Interviewer: What surface of the target does the binder cover?

Designer: A patch of strands and adjoining loops, with aliphatic and aromatic side chains among charged ones, on a Bacteroidota secretion system C-terminal sorting domain-containing protein. All structures and effects on binding here are a model's predictions, untested by any assay.

Interviewer: The target sequence is: MKTSIKNKLVLVAMLGTITSYANLMPAPSSSEDIKPIMLTLDNVREGQRLLIKSDNGTILYRESISKTGFYKKEFDLTSLPNGNYFFEFDKDYEIKIIPFEVKGAQVTFNKDESKSIFKPVVNTKDNVVTIDKLALNNEPMEIEIFFDSGAYELIHSEEVSGVQTIQKAYKLLENVTGNYKIVCKTEGRVFVTYFKV

The starting nanobody, numbered sequentially rather than by an antibody scheme, is: QVQLQESGGGLVQPGGSLRLSCAASGSPLSLYDMGWYRQVPGKERELVATITSKGSTNFADSARGRFTISRGNAKNTVYLQMNNLKPEDTAVYYCWSRLIILPNERTWGQGTQVTVSS

Predicted starting complex, target first:
Amino acid sequence: MKTSIKNKLVLVAMLGTITSYANLMPAPSSSEDIKPIMLTLDNVREGQRLLIKSDNGTILYRESISKTGFYKKEFDLTSLPNGNYFFEFDKDYEIKIIPFEVKGAQVTFNKDESKSIFKPVVNTKDNVVTIDKLALNNEPMEIEIFFDSGAYELIHSEEVSGVQTIQKAYKLLENVTGNYKIVCKTEGRVFVTYFKV
Amino acid sequence: QVQLQESGGGLVQPGGSLRLSCAASGSPLSLYDMGWYRQVPGKERELVATITSKGSTNFADSARGRFTISRGNAKNTVYLQMNNLKPEDTAVYYCWSRLIILPNERTWGQGTQVTVSS
């Protein structure tokens, strides 16, 4: 099932709802050889996740945000083995990634390498499902739609690329109620949404 | 979230030996400092021994020379070998862990009783 891409108003609404900032600064009372980092995050929401990963994706630290509002925590990143790492802030509409390197008990951040992965947003109304994704660097997104007829079976697959705003609408099977699964693959991540019509 | 479970406590005569074990679960432990504190009822917990993520050890003066601390290969377990035990070593022994990037946060086990009879 395919429909035409119609409305850029969804993009504006998504941009207006995705606001959060991460700040990284040295802790004030550190010695010259130790550079602890004070991580502050504005506009966090309870249940969002903060992770520290090595560059191969191994999770070294995981925390679920316990309180909506403001987050503050001190880390001693210089104690990590030499290597490449990143913070990952798994928020409602984006995953914010802040890479850093540890070498010789020194921590280096490269602000130019920080990025956000905007999550696909899936909405359903009646038998229509819409999928919206902000792909500022024209990132491709693979969309797979499954229907549970005893097992989830693929009923649609496509890849959308070459645009900064992906907007797809699909008209689902009429007069057939049941469970659907949508899998969106983009920017090295997999996003799964389940819904019932 | 690291969970710690101590074992190996018990009753022993003066001069005897015990080996305490602390099994950790729930997180990769190559990035954790670990160790042992002990507590006599009514007193503050006191350090017994530490082992860093890199394997360096440190001991309280009361334990130095009598106790050793080691980390199991490939296992998420830390051992405290206690030799030449004295009645003064009677306490509840607590395993603790600290993720090396969170120097101000310790996770504690439930404790294991060591009793050295007089």

How do they meet?

Designer: Mostly through the binder's CDR3, which lies against target Tyr61 and the stretch from Lys73 to Leu80. In CDR1, Leu31 rests on target Leu60 and Pro81.

Interviewer: The first round mutates the binder's CDR3 with Ile101Gly and Pro103Ser. What happens?

Designer: The pair ranks far lower than the start, with no reliable pose. Ile101 lies against target Tyr61, Phe75, Asp76, Leu77 and Leu80 and shares a backbone hydrogen bond with Asp76, which Pro103 also touches. Losing both hydrophobic bulk and loop stiffness is the likely cost.

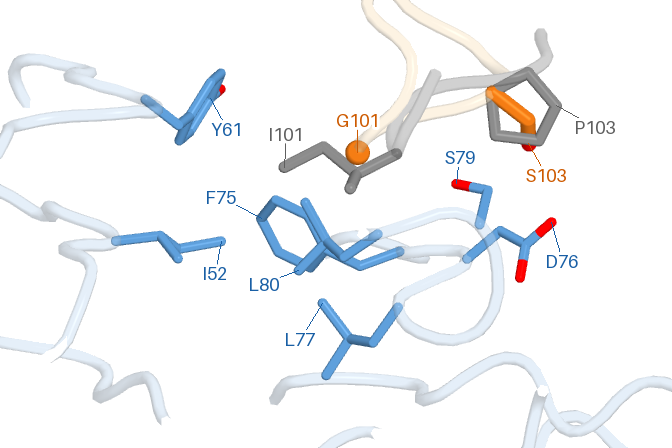
Ile101Gly and Pro103Ser on the earlier pose near Tyr61, Phe75 and Asp76, with old side chains gray, new ones orange and target residues blue. These views use one predicted model apiece and draw its polar contacts as dashes; the text goes by what most predictions agree on, which may be fewer bonds.

Interviewer: And Tyr32Ser in CDR1 with Thr52Asp in CDR2?

Designer: They are predicted to boost binding, and become the running best. Neither position holds a steady target contact before or after, so the effect seems indirect. The pose shifts: binder Gln1 and Ser27 form hydrogen bonds to the backbone of target Arg62 and Leu60 respectively, and Pro28 settles on Leu60.

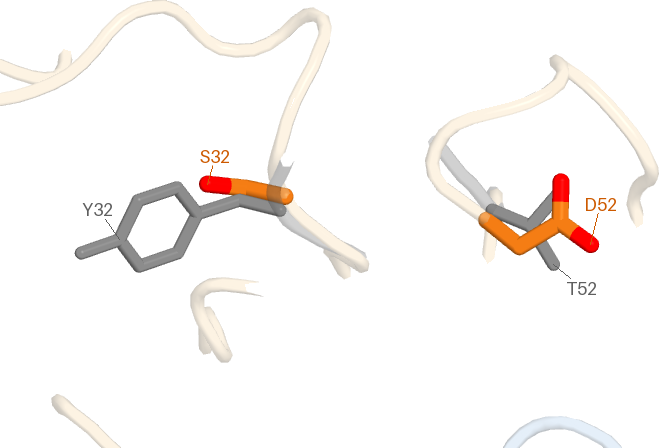
Tyr32Ser and Thr52Asp, with the old binder laid onto the new pose and no target residue close enough to draw.

Interviewer: What about Ile101Phe with Leu102Val?

Designer: This ranks higher, and both are carried forward. Phe101 keeps the backbone bond to target Asp76 and the packing on Tyr61 and Leu80, trading side contact with Phe75 and Asp76 for Ile52 and Leu60. The shorter Val102 retains Tyr61 and Phe75 but leaves Lys73. Binder Asn104 gains a hydrogen bond to target Glu74, while Leu31 loses touch with Leu80. A broad ring plausibly fills this hydrophobic patch better, though the mutations arrive together.

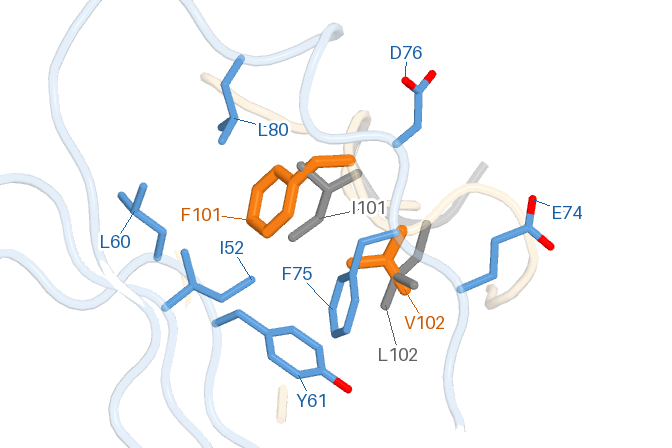
Ile101Phe and Leu102Val beside target Ile52, Leu60, Tyr61, Phe75 and Leu80.

Interviewer: How does Phe101Arg fare?

Designer: It is predicted to diminish binding sharply, and no dependable pose emerges. Arginine would bring a charge among target Ile52, Leu60, Tyr61 and Leu80, where shedding its water is probably expensive.

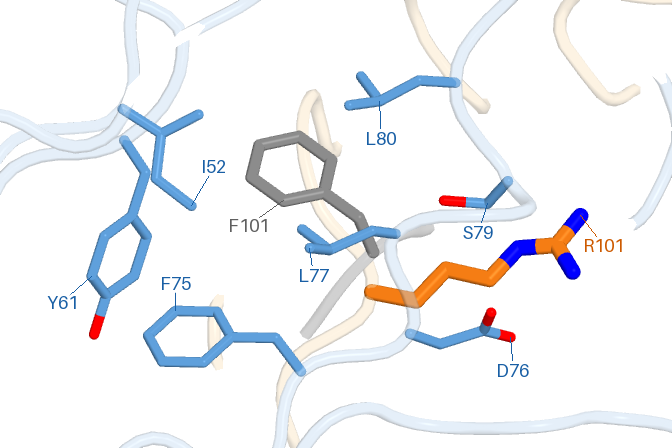
Phe101Arg near target Ile52, Tyr61 and Leu80.

Interviewer: And Val102Ile?

Designer: It ranks about level, so Val102 stays. Isoleucine keeps target Tyr61 and Phe75 and also reaches Lys73, but that extra reach apparently adds little.

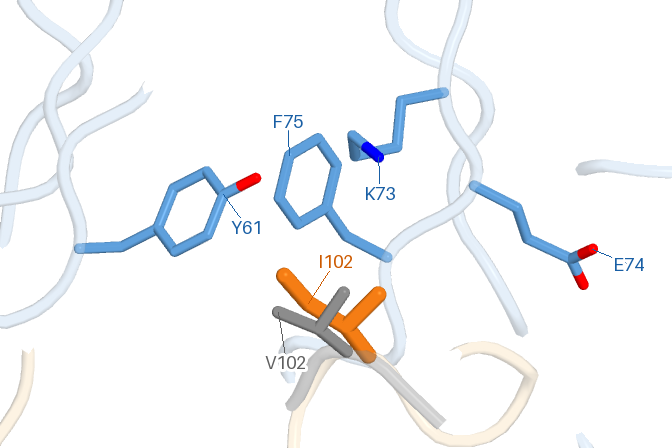
Val102Ile beside target Tyr61, Lys73 and Phe75.

Interviewer: What does Leu99Phe do in CDR3?

Designer: It comes out ahead in the prediction and joins the running best. Both side chains lean on target Tyr61, and an aromatic ring may match the tyrosine better. Other contacts rearrange too. Binder Ser27 now lies against target Arg62 and bonds to its backbone, Gln1 loses its bond there, Pro28 moves from Leu60 to Ile59, and Phe101 leaves Leu60.

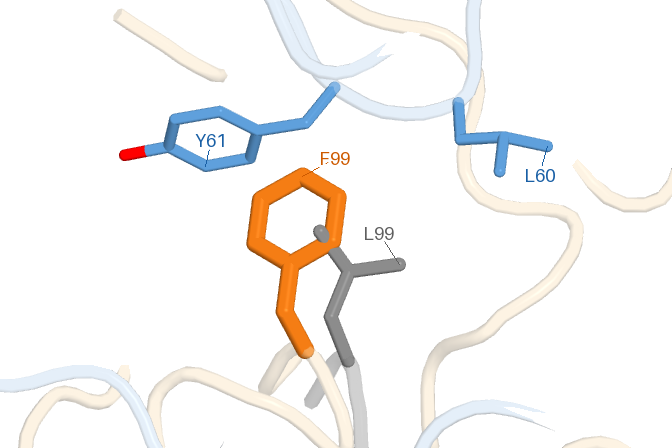
Leu99Phe next to target Leu60 and Tyr61.

Interviewer: Next, Gly26Ala and Leu31Ile in CDR1?

Designer: They come out far behind in the prediction, without a trustworthy pose. Gly26 only grazes target Arg62, while Leu31 sits on Leu60 and Pro81. Alanine may restrict the backbone, or isoleucine's earlier branching may spoil the fit; this round cannot separate the two.

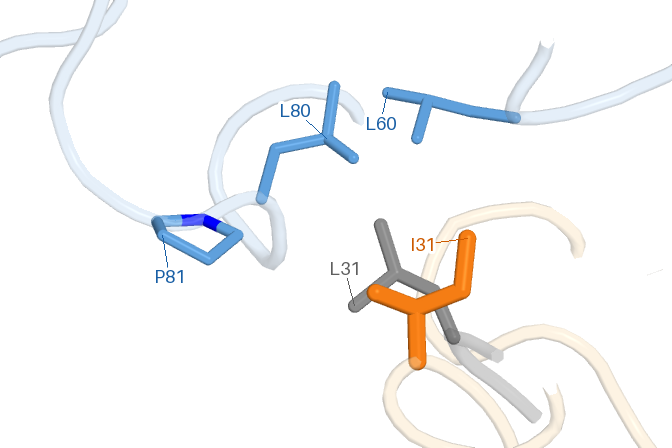
Leu31Ile near target Leu60, Leu80 and Pro81.

Interviewer: And Asn58Asp in the binder's CDR2?

Designer: The ranking is essentially unchanged, and Asn58 remains. Neither residue makes lasting contact with the target, so the new charge presumably has little to act on.

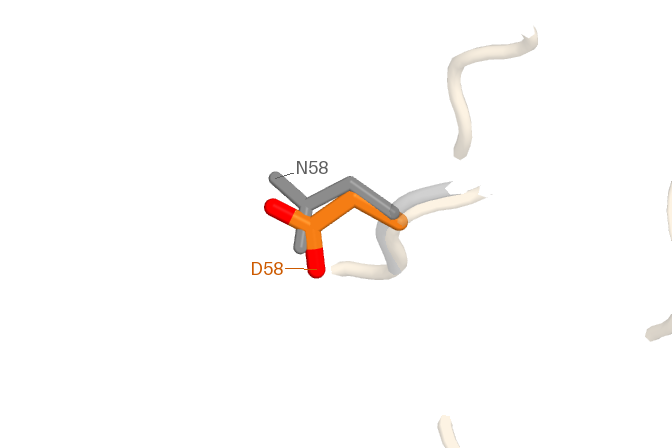
Asn58Asp, with no target residue near enough to show.

Interviewer: What comes of Pro28Ala with Phe99Asn?

Designer: The variant ranks much lower. Ala28 loses proline's hold on target Ile59, and Asn99 still meets Tyr61, but with a small polar group. Binder Ser27 and Ile100 lose their hydrogen bonds to Arg62 and Ser79, and Leu31 leaves Pro81. New packing of Phe101 on Leu60 and Val102 on Tyr61 evidently cannot compensate.

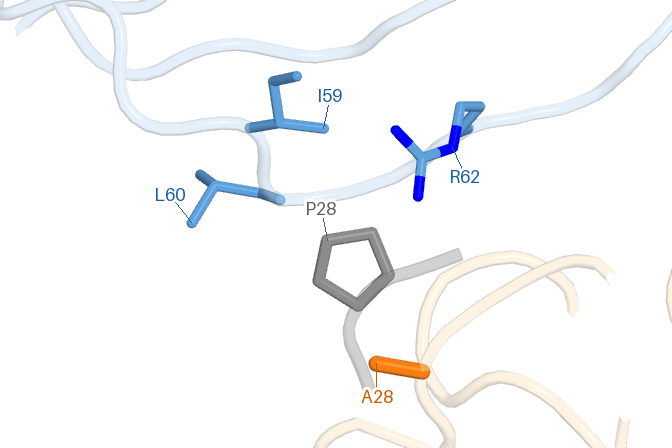
Pro28Ala near target Ile59, Leu60 and Arg62.

Interviewer: How about Phe101Arg together with Pro103Met?

Designer: A steep drop in binding is predicted, and the pose is uncertain. Methionine replaces the rigid proline against target Asp76, but arginine at 101 already fares as poorly alone, so this says little about position 103.

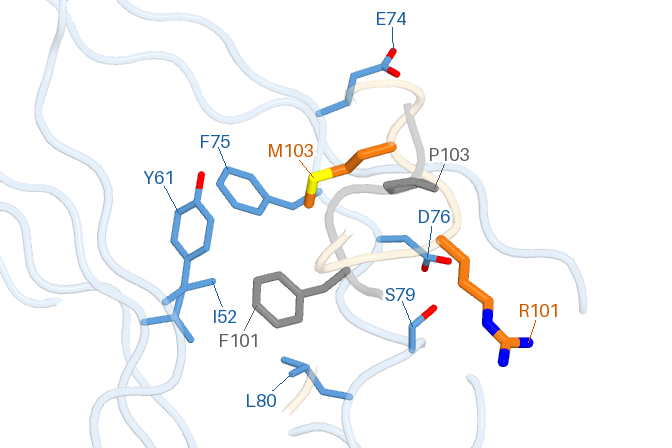
Phe101Arg and Pro103Met on the earlier pose, near target Tyr61, Asp76 and Leu80.

Interviewer: And Phe101Lys with Glu105Trp?

Designer: They rank far lower, with no settled placement. Lysine brings charge to the hydrophobic patch, and tryptophan cannot make Glu105's salt bridge with target Lys73. Either could be responsible.

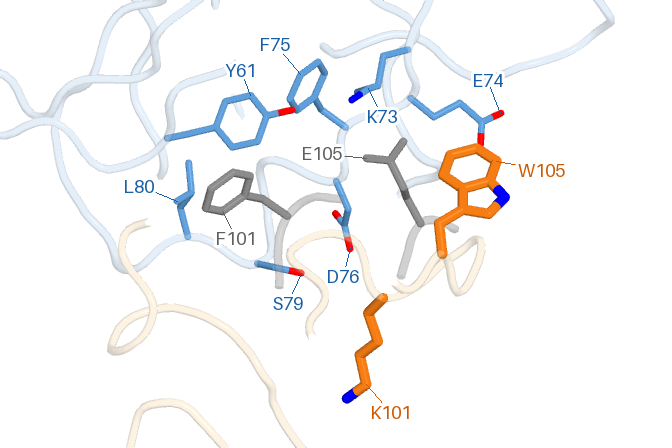
Phe101Lys and Glu105Trp on the earlier pose, near target Tyr61, Lys73 and Leu80.

Interviewer: What about Ser27Val and Leu31Arg?

Designer: Together they are predicted to diminish binding greatly, leaving no credible pose. Valine lacks a hydroxyl, the likely means by which Ser27 bonds to target Arg62's backbone. Arginine would put a charge against the nonpolar Leu60 and Pro81.

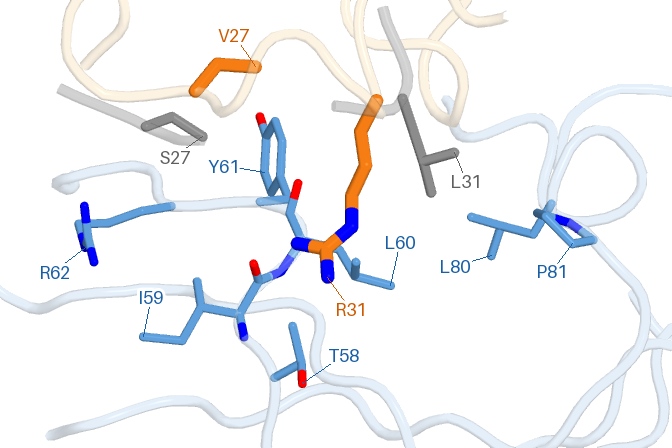
Ser27Val and Leu31Arg on the earlier pose, near target Leu60, Arg62 and Pro81.

Interviewer: And Phe101Leu with Asn104Arg?

Designer: This pair falls far behind in the prediction and yields no convincing pose. Leucine is hydrophobic but may cover target Ile52, Tyr61 and Leu80 less fully. Asn104's hydrogen bond partner, target Glu74, might seem to suit arginine, yet the opposite charges bring no rescue here.

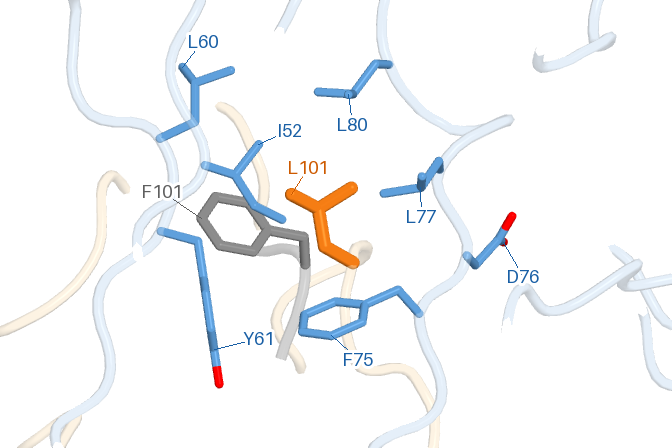
Phe101Leu among target Ile52, Tyr61 and Leu80.

Interviewer: How do Gly26Lys and Pro28Ile do?

Designer: They rank much lower. Lys26 places a positive charge near target Arg62, which probably repels it, and Ile28 fails to keep proline's contact with Ile59. Binder Ser27 loses its grip on Arg62, although Val102 picks up Tyr61.

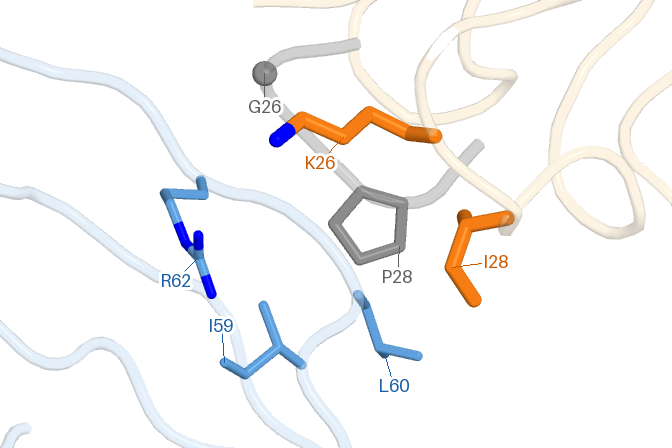
Gly26Lys and Pro28Ile near target Ile59, Leu60 and Arg62.

Interviewer: And Ser27Gln with Ser30Asn, also in CDR1?

Designer: They come out behind in the prediction. Gln27 preserves serine's packing and hydrogen bond at target Arg62, but Asn30 loses serine's faint touch on Leu60. Binder Pro28 slips off Ile59 while Val102 gains Tyr61. The larger side chains may nudge CDR1 out of place.

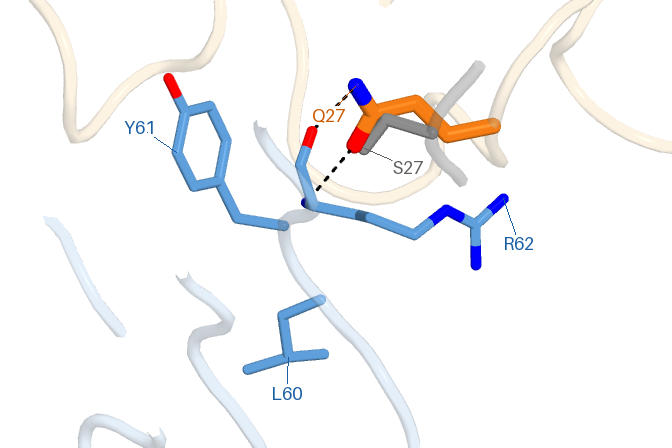
Ser27Gln beside target Leu60, Tyr61 and Arg62.

Interviewer: What happens with Phe101Ile, restoring the starting residue?

Designer: It ranks far lower, and its pose is unreliable. Isoleucine does support a pose in the starting design, so context seems to matter. With Phe99 and Val102 around it, the loop appears to depend on the ring spanning target Ile52, Tyr61 and Leu80.

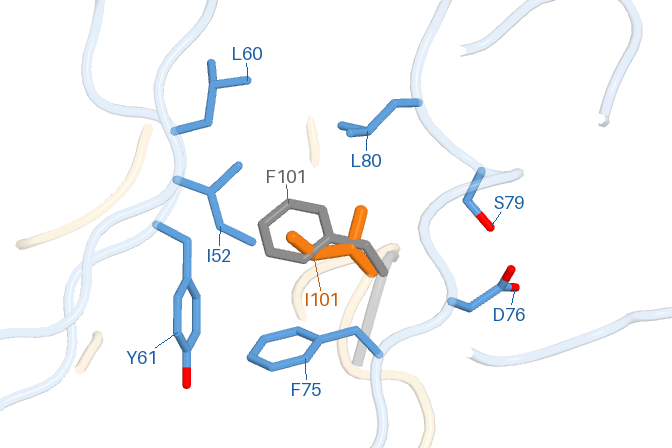
Phe101Ile near target Ile52, Tyr61 and Leu80.

Interviewer: And Phe99Leu combined with Phe101Ile?

Designer: Predicted binding is greatly diminished. Leu99 still touches target Tyr61, and Val102 gains it. Ile101 keeps Leu80 and the backbone bond to Asp76, but misses Ile52 and Tyr61. Binder Ser27 and Pro28 also let go of Arg62 and Ile59, suggesting that CDR3's fit helps position CDR1.

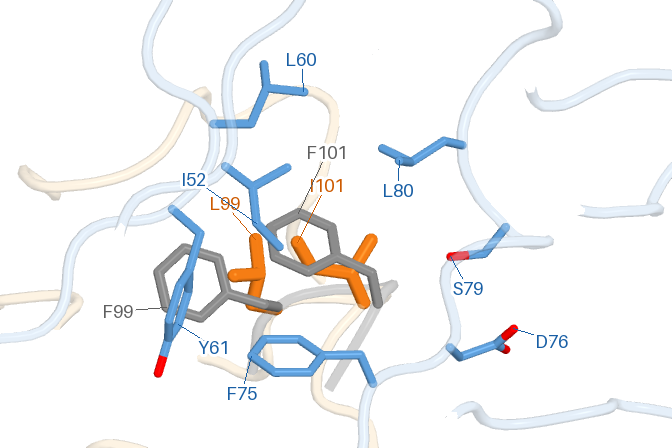
Phe99Leu and Phe101Ile near target Ile52, Tyr61 and Leu80.

Interviewer: What about Phe101His with Glu105Gln?

Designer: The variant ranks far lower, with no pose to rely on. Histidine offers the hydrophobic patch a smaller, more polar ring, and glutamine removes the charge that pairs with target Lys73. Their separate effects are unknown.

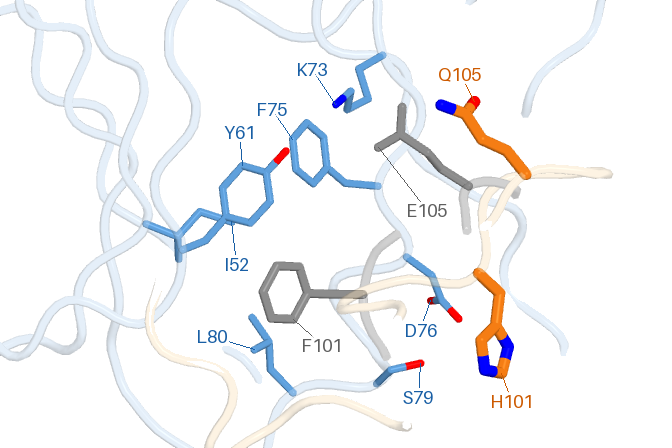
Phe101His and Glu105Gln on the earlier pose, near target Tyr61, Lys73 and Leu80.

Interviewer: Which design is best overall?

Designer: The one carrying Tyr32Ser, Thr52Asp, Leu99Phe, Ile101Phe and Leu102Val. It ranks far higher than the start, and its predicted interface is moderately confident. Its sequence is: QVQLQESGGGLVQPGGSLRLSCAASGSPLSLSDMGWYRQVPGKERELVATIDSKGSTNFADSARGRFTISRGNAKNTVYLQMNNLKPEDTAVYYCWSRFIFVPNERTWGQGTQVTVSS

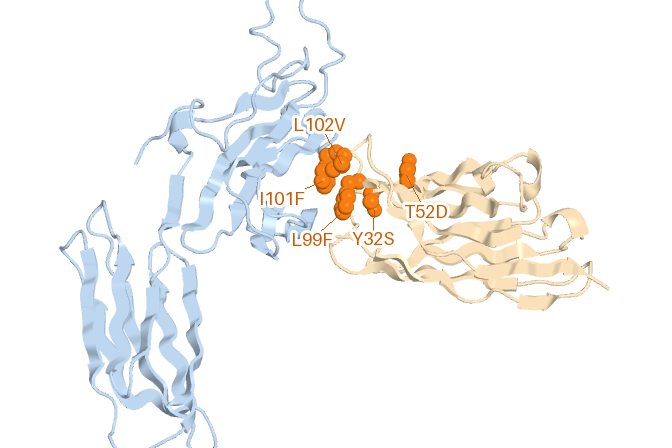
The final complex, with the target pale blue, the binder pale orange and side chains that differ from the start as orange spheres.

Interviewer: So what does this target want from a binder?

Designer: Above all, the predictions favor aromatic side chains in CDR3: Phe101 against target Ile52, Tyr61 and Leu80, and Phe99 on Tyr61. Valine or isoleucine serves at 102, beside target Phe75. Around this core, the favored design has backbone hydrogen bonds from Ile100 to target Ser79 and Phe101 to Asp76, with Pro103 on Asp76, Asn104 bonded to Glu74 and Glu105 paired with Lys73.

In CDR1, the predictions favor a small polar Ser27 at target Arg62, Pro28 on Ile59 and Leu31 on Leu60 and Pro81. Away from the interface they favor Ser32 with Asp52, which contacts alone do not explain. They disfavor charge at 101 or shrinking its ring, and, less certainly because those mutations come paired, positive charge near target Arg62, replacing Pro28 or Leu31, and giving up the salt bridge to Lys73.